A nanobody against a Paenibacillus transporter

The surface that the nanobody covered on its target, a transporter from Paenibacillus, consisted mainly of beta strands and adjoining loops. It was rich in aromatic and aliphatic side chains, with some polar and basic residues among them.

Target sequence: MSYMYPTPHFGPPPGHPSPPHGHHLPPVFPPPHFEPPIPAHFVNPRAISHCLFRNTFVWLNNGNRFWFFPTSVGFATVSGFWWTGRFWLVFVLPLREIRSFTCF

Starting nanobody: QVQLVESGGGLVQAGGSLRLSCVVSGSVSSLSVTGWYRQAPGKQRELVAAINFQGFTYYVDSVKGRFTISKDNAKKTVYLQMNSLKPEDTADYFCNLLQFRRGLEEVWGQGTQVTVSS

Modelled complex:
């Protein structure tokens, strides 16, 4: 079996959404393998700005929970990378949807 | 229960194009990512492209600029447009759904064969 030449890289195809703050790269390593306990006290969602560029575990009001890597906080959203279980993917998370978080 | 049905595979000459479709039936979480994987004979299954519910995309380097993933929410369909096809793109192509409800859930389609002749 012969190895084929790699194709040249091209930028993202036209028409897909621009990544938030397109100069940020995802983390090199996967997040921690554990799921932390949810904090017992109220957590103001805007305090996620203290977790920028840190592995942050997020609980949403709808019961979803996941590792996130925040890169910026806007007026009503936090932008960053969501761990899909296999790779980091750009994700824009509304602050009002955050029940709690803890960063490391 | 979610099901994924792929279609659009076939035989095509090198340099040609195909569009794969993945029809998603059932209830899908808003926190989800749909992707295309491929597996050539004797090789491991590898990610090709992915799109999340917000429309953000990911591509492996070997297909950037040639393949485009997109979705039509009204038809519950995710597409893979494959242009400038090469013999090394020959594989079974599988649609995949990753979704978060209380944890990671994964669903696979049955696959559609793509054969690129020189």
């Amino acid at each position: 079996m012969s190895y084929m030449y790699p194709t040249p890289h091209f930028g993202p195809p036209p028409g897909h959404p621009s990544p938030p703050h397109g100069h940020h790269l995802p983390p090199v390593f996967p997040p921690p393998h554990f799921e932390p306990p949810i904090p017992a006290h109220f957590v103001n969602p805007r305090a996620i700005s203290h977790c920028l560029f840190r592995n942050t575990f997020v609980w949403l009001n709808n019961g979803n929970r996941f590792w996130f890597f925040p890169t910026s906080v806007g007026f009503a959203t936090v932008s960053g990378f969501w761990w899909t279980g296999r790779f980091w993917l750009v994700f824009v998370l509304p602050l009002r949807e955050i029940r709690s978080f803890t960063c490391f | 229960q979610v099901q994924l049905v792929e279609s659009g595979g076939g035989l095509v000459q090198a340099g040609g194009s195909l569009r794969l479709s993945c029809v998603v039936s059932g209830s899908v979480s808003s926190l989800s990512v749909t992707g295309w994987y491929r597996q050539a004979p004797g090789k491991q299954r590898e990610l090709v492209a992915a799109i999340n519910f917000q429309g953000f995309t990911y591509y492996v380097d070997s297909v950037k600029g040639r393949f485009t993933i997109s979705k039509d929410n009204a038809k519950k369909t995710v597409y893979l447009q494959m242009n400038s096809l090469k013999p090394e793109d020959t594989a079974d192509y599988f649609c995949n759904l990753l979704q978060f409800r209380r944890g990671l859930e994964e669903v696979w389609g049955q696959g559609t064969q793509v054969t690129v002749s020189s």

All structures and outcomes were computed rather than measured, with each mutation's effect inferred from how a structure prediction rated the interface. Residues are numbered sequentially along each chain, not by an antibody scheme.

In the starting model, the binder's first recognition loop, CDR1, lay against target Trp82 and its neighbours. CDR2 followed the target strand from Phe87 to Val92, while CDR3 reached target Trp82, Thr84 and Arg86. Each trial mutated the best design so far, the incumbent, and was compared with it.

Trial 1. Binder serine 32, in CDR1 and only grazing target Trp82, was changed to tyrosine. The mutation was predicted to be tolerated, with no clear gain, so the starting design remained the incumbent. The pose shifted, but the larger ring made no more of Trp82 than serine had.

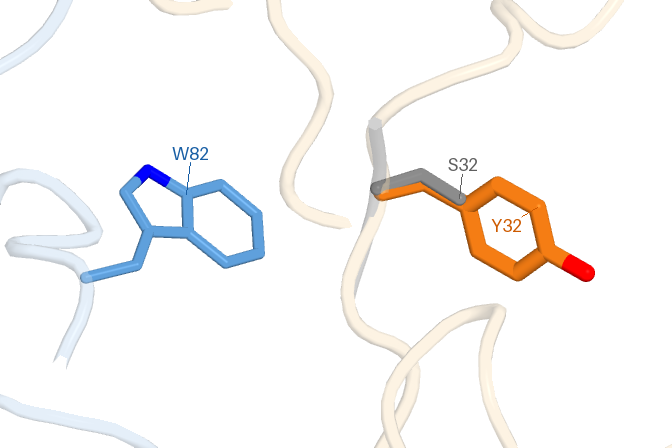
Serine 32 to tyrosine beside target Trp82, with the old side chain gray, the new one orange and the target blue. These views use one predicted model apiece and draw its polar contacts as dashes; a bond that most other predictions lack is treated as absent in the text.

Trial 2. Two CDR3 mutations came together: leucine 98 to serine and leucine 104 to arginine. Leu98 had lightly touched target Thr84 and Arg86, and Leu104 had brushed Thr84 and Gly85. Predicted to be advantageous, the pair entered the incumbent. In a shifted pose, Arg104 packed against target Gly85, Ser98 grazed Thr84, and binder Tyr37 lost its hydrogen bond to Arg86. Closer packing at Gly85 may have helped, but neither mutation was isolated.

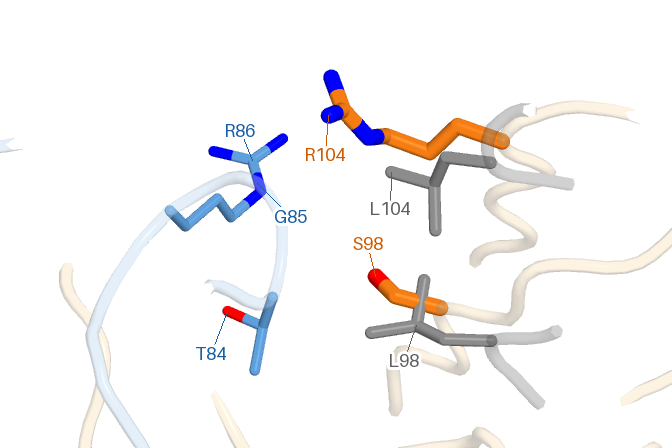
Leucine 104 to arginine and leucine 98 to serine, with target Thr84, Gly85 and Arg86.

Trial 3. Binder serine 98, in slight contact with target Thr84, returned to leucine, and phenylalanine 100, resting on target Trp82 and Thr84, became tryptophan. This combination was predicted to be advantageous and was carried forward. Trp100 kept the same packing partners, and as the pose moved, binder Tyr37 regained its bond to Arg86 while binder Val33 stopped packing on Thr84. The broader indole ring, the restored leucine or both could have been responsible.

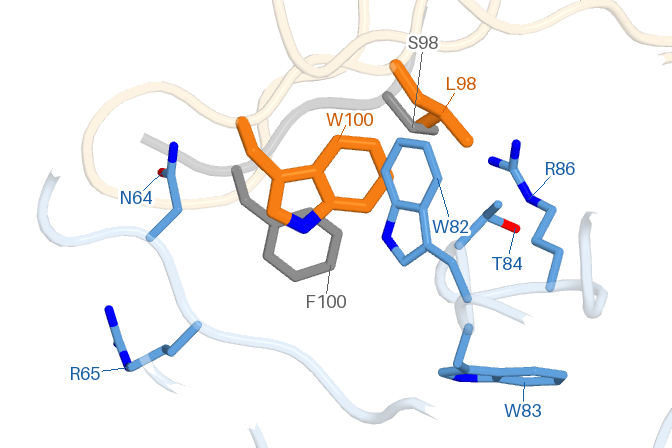
Phenylalanine 100 to tryptophan and serine 98 to leucine, with target residues including Trp82, Thr84 and Arg86.

Trial 4. The mutations were glutamine 54 to arginine in CDR2 and tryptophan 100 to phenylalanine in CDR3. Gln54 had packed against target Phe10, Phe91 and Val92 and hydrogen-bonded to the Val92 backbone, while Trp100 had covered Trp82 and Thr84. They were predicted to be severely damaging and were discarded. No reliable pose emerged. Because earlier incumbents had accommodated Phe100, suspicion fell mainly on the long, charged arginine.

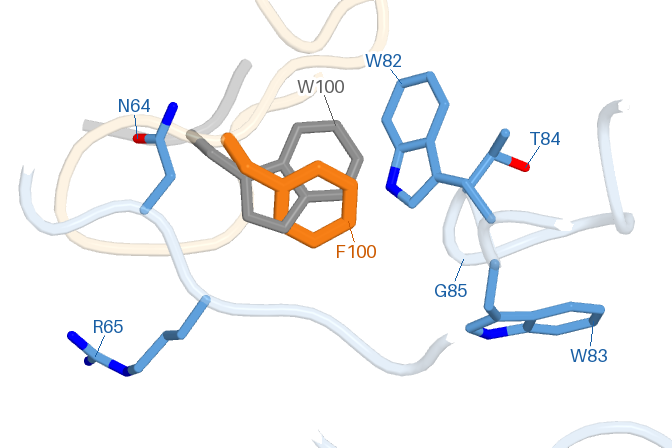
Tryptophan 100 to phenylalanine, with target residues including Asn64, Trp82 and Thr84.

Trial 5. Binder phenylalanine 56, lying on target Val90 and Val92, became tryptophan, and tryptophan 100, on target Trp82 and Thr84, became asparagine. The incumbent stayed, as the pair was predicted to be highly damaging. Trp56 added target Pro12 and Pro13 to its contacts in an altered pose, Asn100 traded the ring's packing for a hydrogen bond to the target Arg65 backbone, and binder Phe53 left Phe91. Lost aromatic packing plausibly outweighed the new contacts.

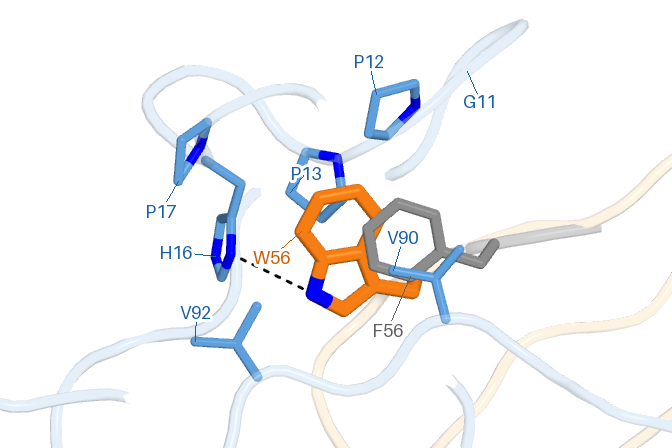
Phenylalanine 56 to tryptophan, with target residues including Pro12, Pro13, Val90 and Val92.

Trial 6. In CDR3, arginine 101 went to lysine and glutamate 106 to threonine. Arg101 had skimmed target Asn64, and Glu106 had formed a salt bridge with target Arg86. The predicted effect was damaging, and neither mutation was kept. Lys101 still skimmed Asn64, but neutral Thr106 scarcely reached Arg86, making the missing salt bridge the likelier cause.

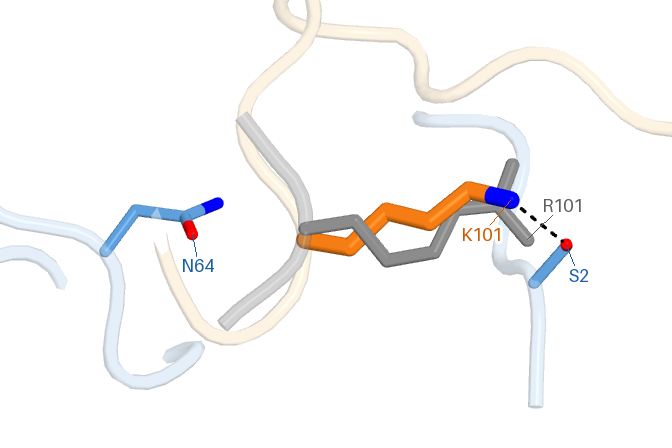
Arginine 101 to lysine, with target Ser2 and Asn64.

Trial 7. Binder serine 30, without a steady target contact, became alanine, and glutamate 106, the partner of target Arg86, became lysine. This variant was predicted to be damaging and was dropped. Ala30 stayed clear of the target, while Lys106 put a positive charge near Arg86. The pose shifted and binder Tyr37 lost its bond to that arginine. Replacing attraction with repulsion probably explained the decline.

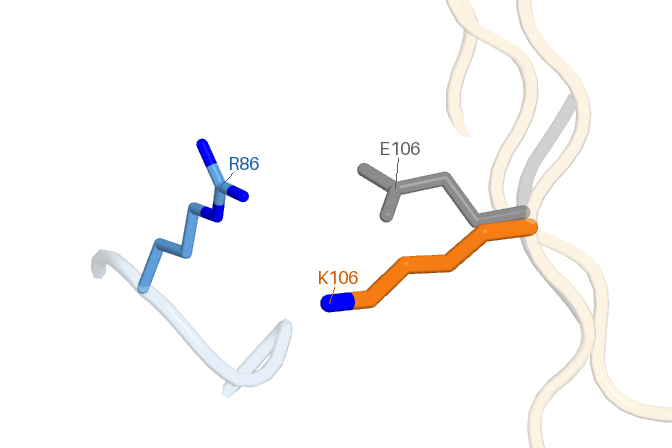
Glutamate 106 to lysine, with target Arg86.

Trial 8. CDR2 received glutamine 54 to lysine and tyrosine 58 to lysine. Gln54 had bonded to the target Val92 backbone beside Phe10 and Phe91, and Tyr58 had leaned on target Phe87. Together they were predicted to be damaging, leaving the incumbent in place. Lys58 retained Phe87, and Lys54 kept Phe91 and gained a salt bridge to target Glu97. However, the Val92 bond vanished, as did binder Asn52's bond to the Val90 backbone. The new charge pair apparently could not replace this hold on the strand.

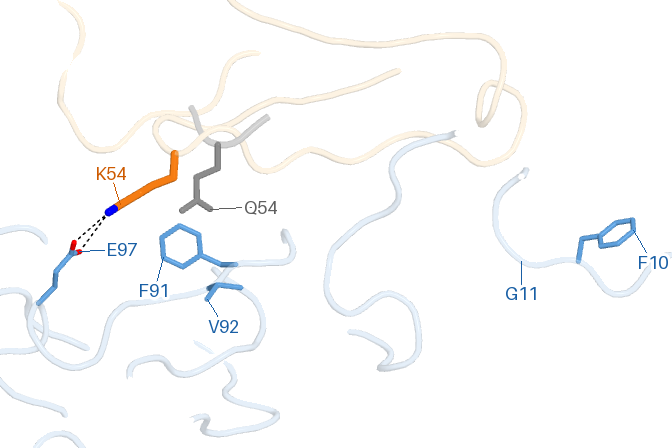
Glutamine 54 to lysine, with target residues including Phe91, Val92 and Glu97.

Trial 9. Binder glutamine 54, with its packing and backbone bond at target Val92, was changed alone to leucine. The mutation was predicted to be severely damaging and was not retained. The model could not place the binder with confidence. Leucine offers a nonpolar surface but no side-chain hydrogen bond, which suggested that glutamine's amide mattered even among hydrophobic neighbours.

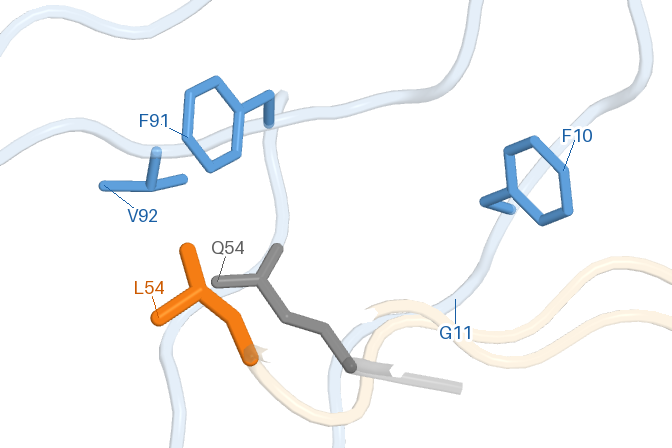
Glutamine 54 to leucine, with target Phe10, Gly11, Phe91 and Val92.

Trial 10. Binder serine 32, still grazing target Trp82, was changed to tyrosine, now alongside Trp100 and Arg104. It was predicted to be advantageous, and the variant became the incumbent. Tyr32 itself touched Trp82 only lightly, but the pose shifted: the backbone of binder Arg102 bonded to target Asn64, and Arg104 no longer sat near the like charge of target Arg86. The benefit therefore seemed indirect and, given trial 1, dependent on the CDR3 sequence.

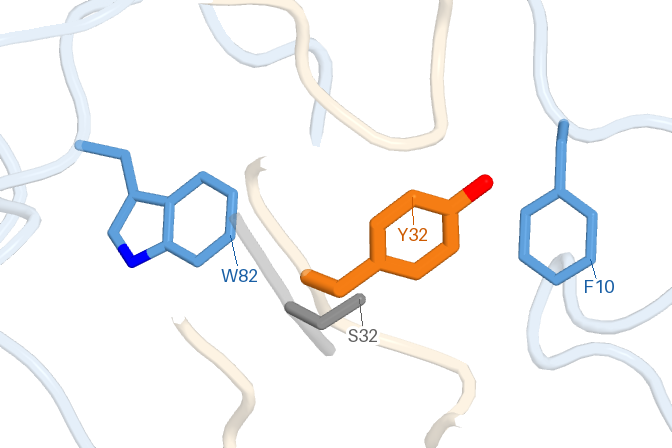
Serine 32 to tyrosine, with target Phe10 and Trp82.

Trial 11. Binder tyrosine 32, at the fringe of target Trp82, reverted to serine, while phenylalanine 56, against target Pro19, Val90 and Val92, became tyrosine. Predicted to be damaging, both mutations were set aside. In a shifted pose, Tyr56 kept the valines but lost Pro19, and the bond from binder Arg102 to Asn64 disappeared. Undoing trial 10 could have explained this alone, so the added hydroxyl's effect remained unclear.

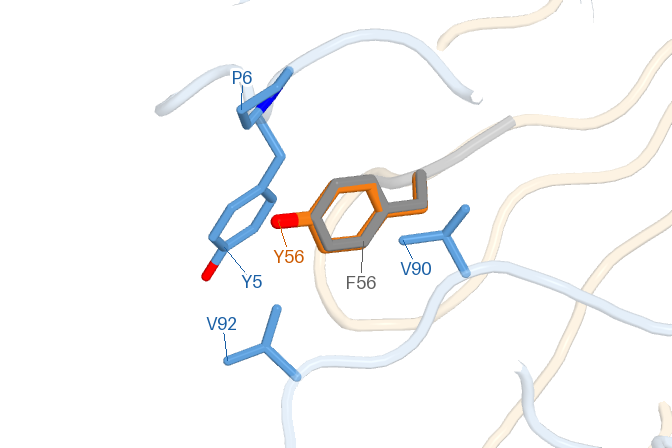
Phenylalanine 56 to tyrosine, with the old binder laid onto the new pose beside target Tyr5, Pro6, Val90 and Val92.

Trial 12. In CDR1, leucine 31, which rested against target Asn64 and Phe91, became arginine. The prediction was strongly damaging, and the incumbent stood. Arg31 hydrogen-bonded to Asn64 and packed on target Trp82, but gave up Phe91. The changed pose also broke binder Arg102's bond to Asn64 and brought Arg104 near Arg86 again. This largely aromatic patch seemed to suit a compact nonpolar side chain better.

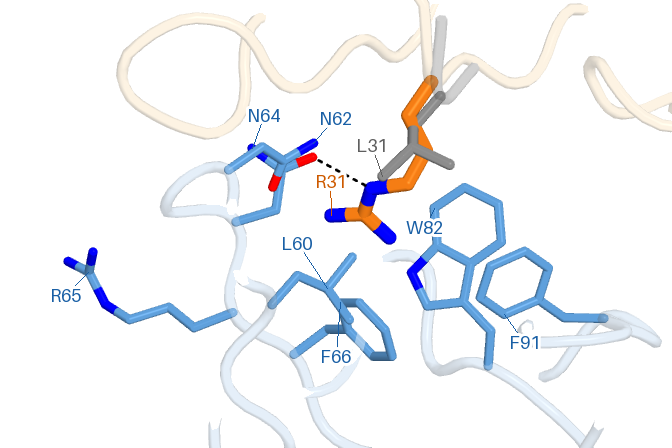
Leucine 31 to arginine, with target residues including Asn64, Phe66, Trp82 and Phe91.

Trial 13. Binder tyrosine 58 and leucine 98 both went to phenylalanine. Tyr58 had lightly touched target Phe87, Trp88 and Leu89, and Leu98 had grazed Thr84 and Arg86. The pair was predicted to be highly damaging and was rejected. Phe58 packed on Phe87 and Phe98 on Arg86, while binder Arg102 lost its bond to Asn64. These contacts did not readily explain so large a decline.

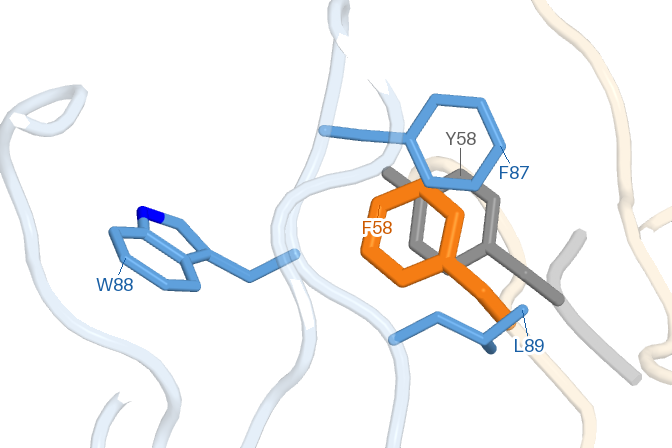
Tyrosine 58 to phenylalanine, with target Phe87, Trp88 and Leu89.

Trial 14. The mutations were serine 29 to valine in CDR1 and glycine 103 to arginine in CDR3. Ser29 had lacked a steady contact, and Gly103 had just reached target Asn64. They were predicted to be tolerated, though without a gain that would displace the incumbent. Neither new side chain consistently met the target, which probably explained the indifference.

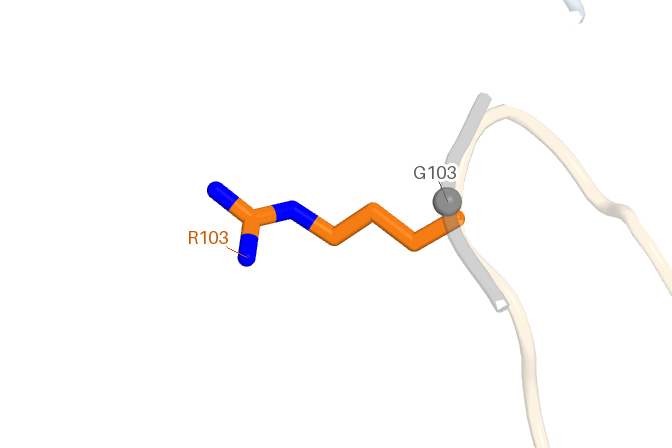
Glycine 103 to arginine, with no target residue close enough to be drawn.

Trial 15. Binder glutamine 54, packed against target Phe91 and Val92 and bonded to the latter's backbone, became tyrosine. This was predicted to be severely damaging, so glutamine stayed. There was no dependable pose to inspect. Tyrosine can form hydrogen bonds, but its bulky ring presumably could not put a polar group where the amide had been.

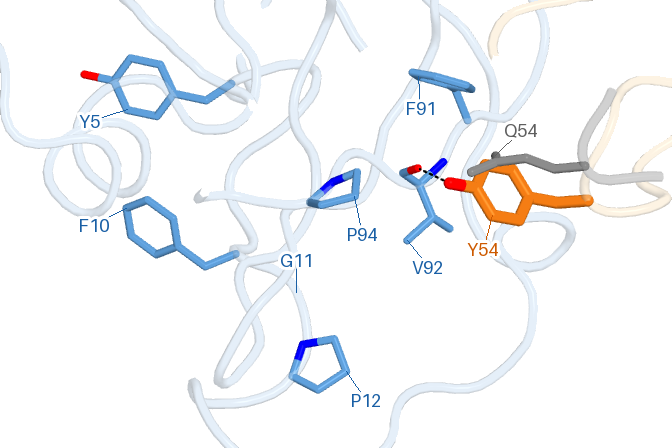
Glutamine 54 to tyrosine, with target residues including Phe10, Phe91 and Val92.

Trial 16. Binder tyrosine 58, brushing target Phe87 through Leu89, became aspartate, and leucine 98, brushing Thr84 and Arg86, became arginine. The variant was discarded after a strongly damaging prediction. Asp58 only skimmed Trp88 and Leu89. In the shifted pose, Arg98 took over binder Arg104's hydrogen bond to the Thr84 backbone but pressed against positively charged Arg86. Repulsion may have contributed, and as in trial 13, either losing Tyr58 or enlarging residue 98 could have been costly.

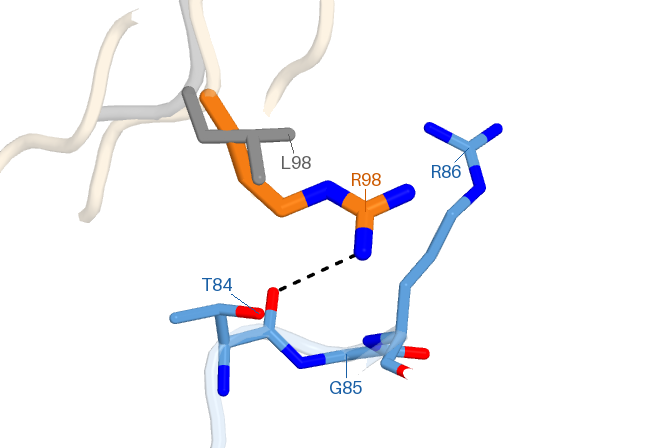
Leucine 98 to arginine, with target Thr84, Gly85 and Arg86.

Trial 17. Binder arginine 104, hydrogen-bonded to the target Thr84 backbone, was changed to lysine. The exchange was predicted to be tolerated, with essentially no change, and the incumbent was retained. Lys104 made the same bond, suggesting that either long, basic donor could serve.

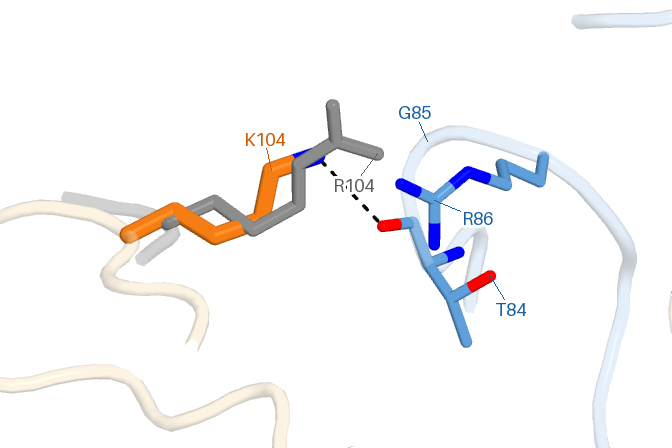
Arginine 104 to lysine, with target Thr84, Gly85 and Arg86.

The best design overall came from trial 10 and carried serine 32 to tyrosine, phenylalanine 100 to tryptophan and leucine 104 to arginine. Its interface was confidently predicted and rated far above that of the starting design.

Final nanobody: QVQLVESGGGLVQAGGSLRLSCVVSGSVSSLYVTGWYRQAPGKQRELVAAINFQGFTYYVDSVKGRFTISKDNAKKTVYLQMNSLKPEDTADYFCNLLQWRRGREEVWGQGTQVTVSS

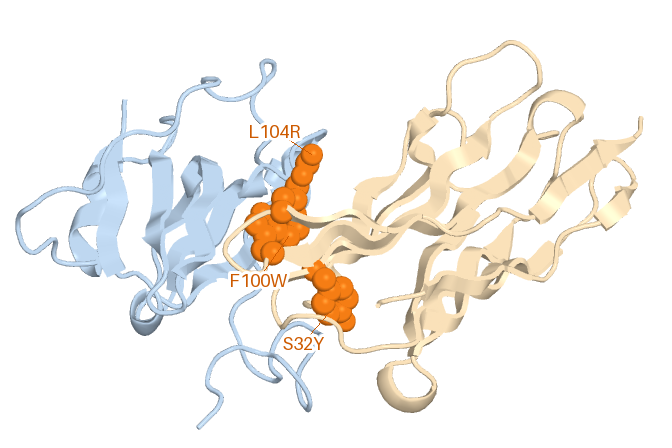
The whole final complex, with the target pale blue, the binder pale orange and the side chains that differ from the start as orange spheres.

Along the target strand, the predictions favored backbone hydrogen bonds surrounded by nonpolar packing. Binder Asn52 and Gln54 bonded to target Val90 and Val92, flanked by binder Phe53 and Phe56. Glutamine at 54 was the clearest preference, since every variant replacing it fared worse. Nonpolar binder residues covered the neighbouring surface: Leu31 on target Phe91, Val33 on Trp82 and Leu89, and Leu47 and Ala50 on Phe87. Of these four, only Leu31 was tested.

Around the target loop, the favored binder offered Glu106 and Tyr37 to Arg86, an aromatic ring at 100 to Trp82 and Thr84, and arginine or lysine at 104 to the Thr84 backbone. Tyr32 helped only once Trp100 and Arg104 were present, while positions 29 and 103 accepted change. The predictions argued against arginine at 31 and, less certainly because the mutations came in pairs, against removing the acid at 106 or the ring at 100, and against replacing Tyr58 while enlarging Leu98.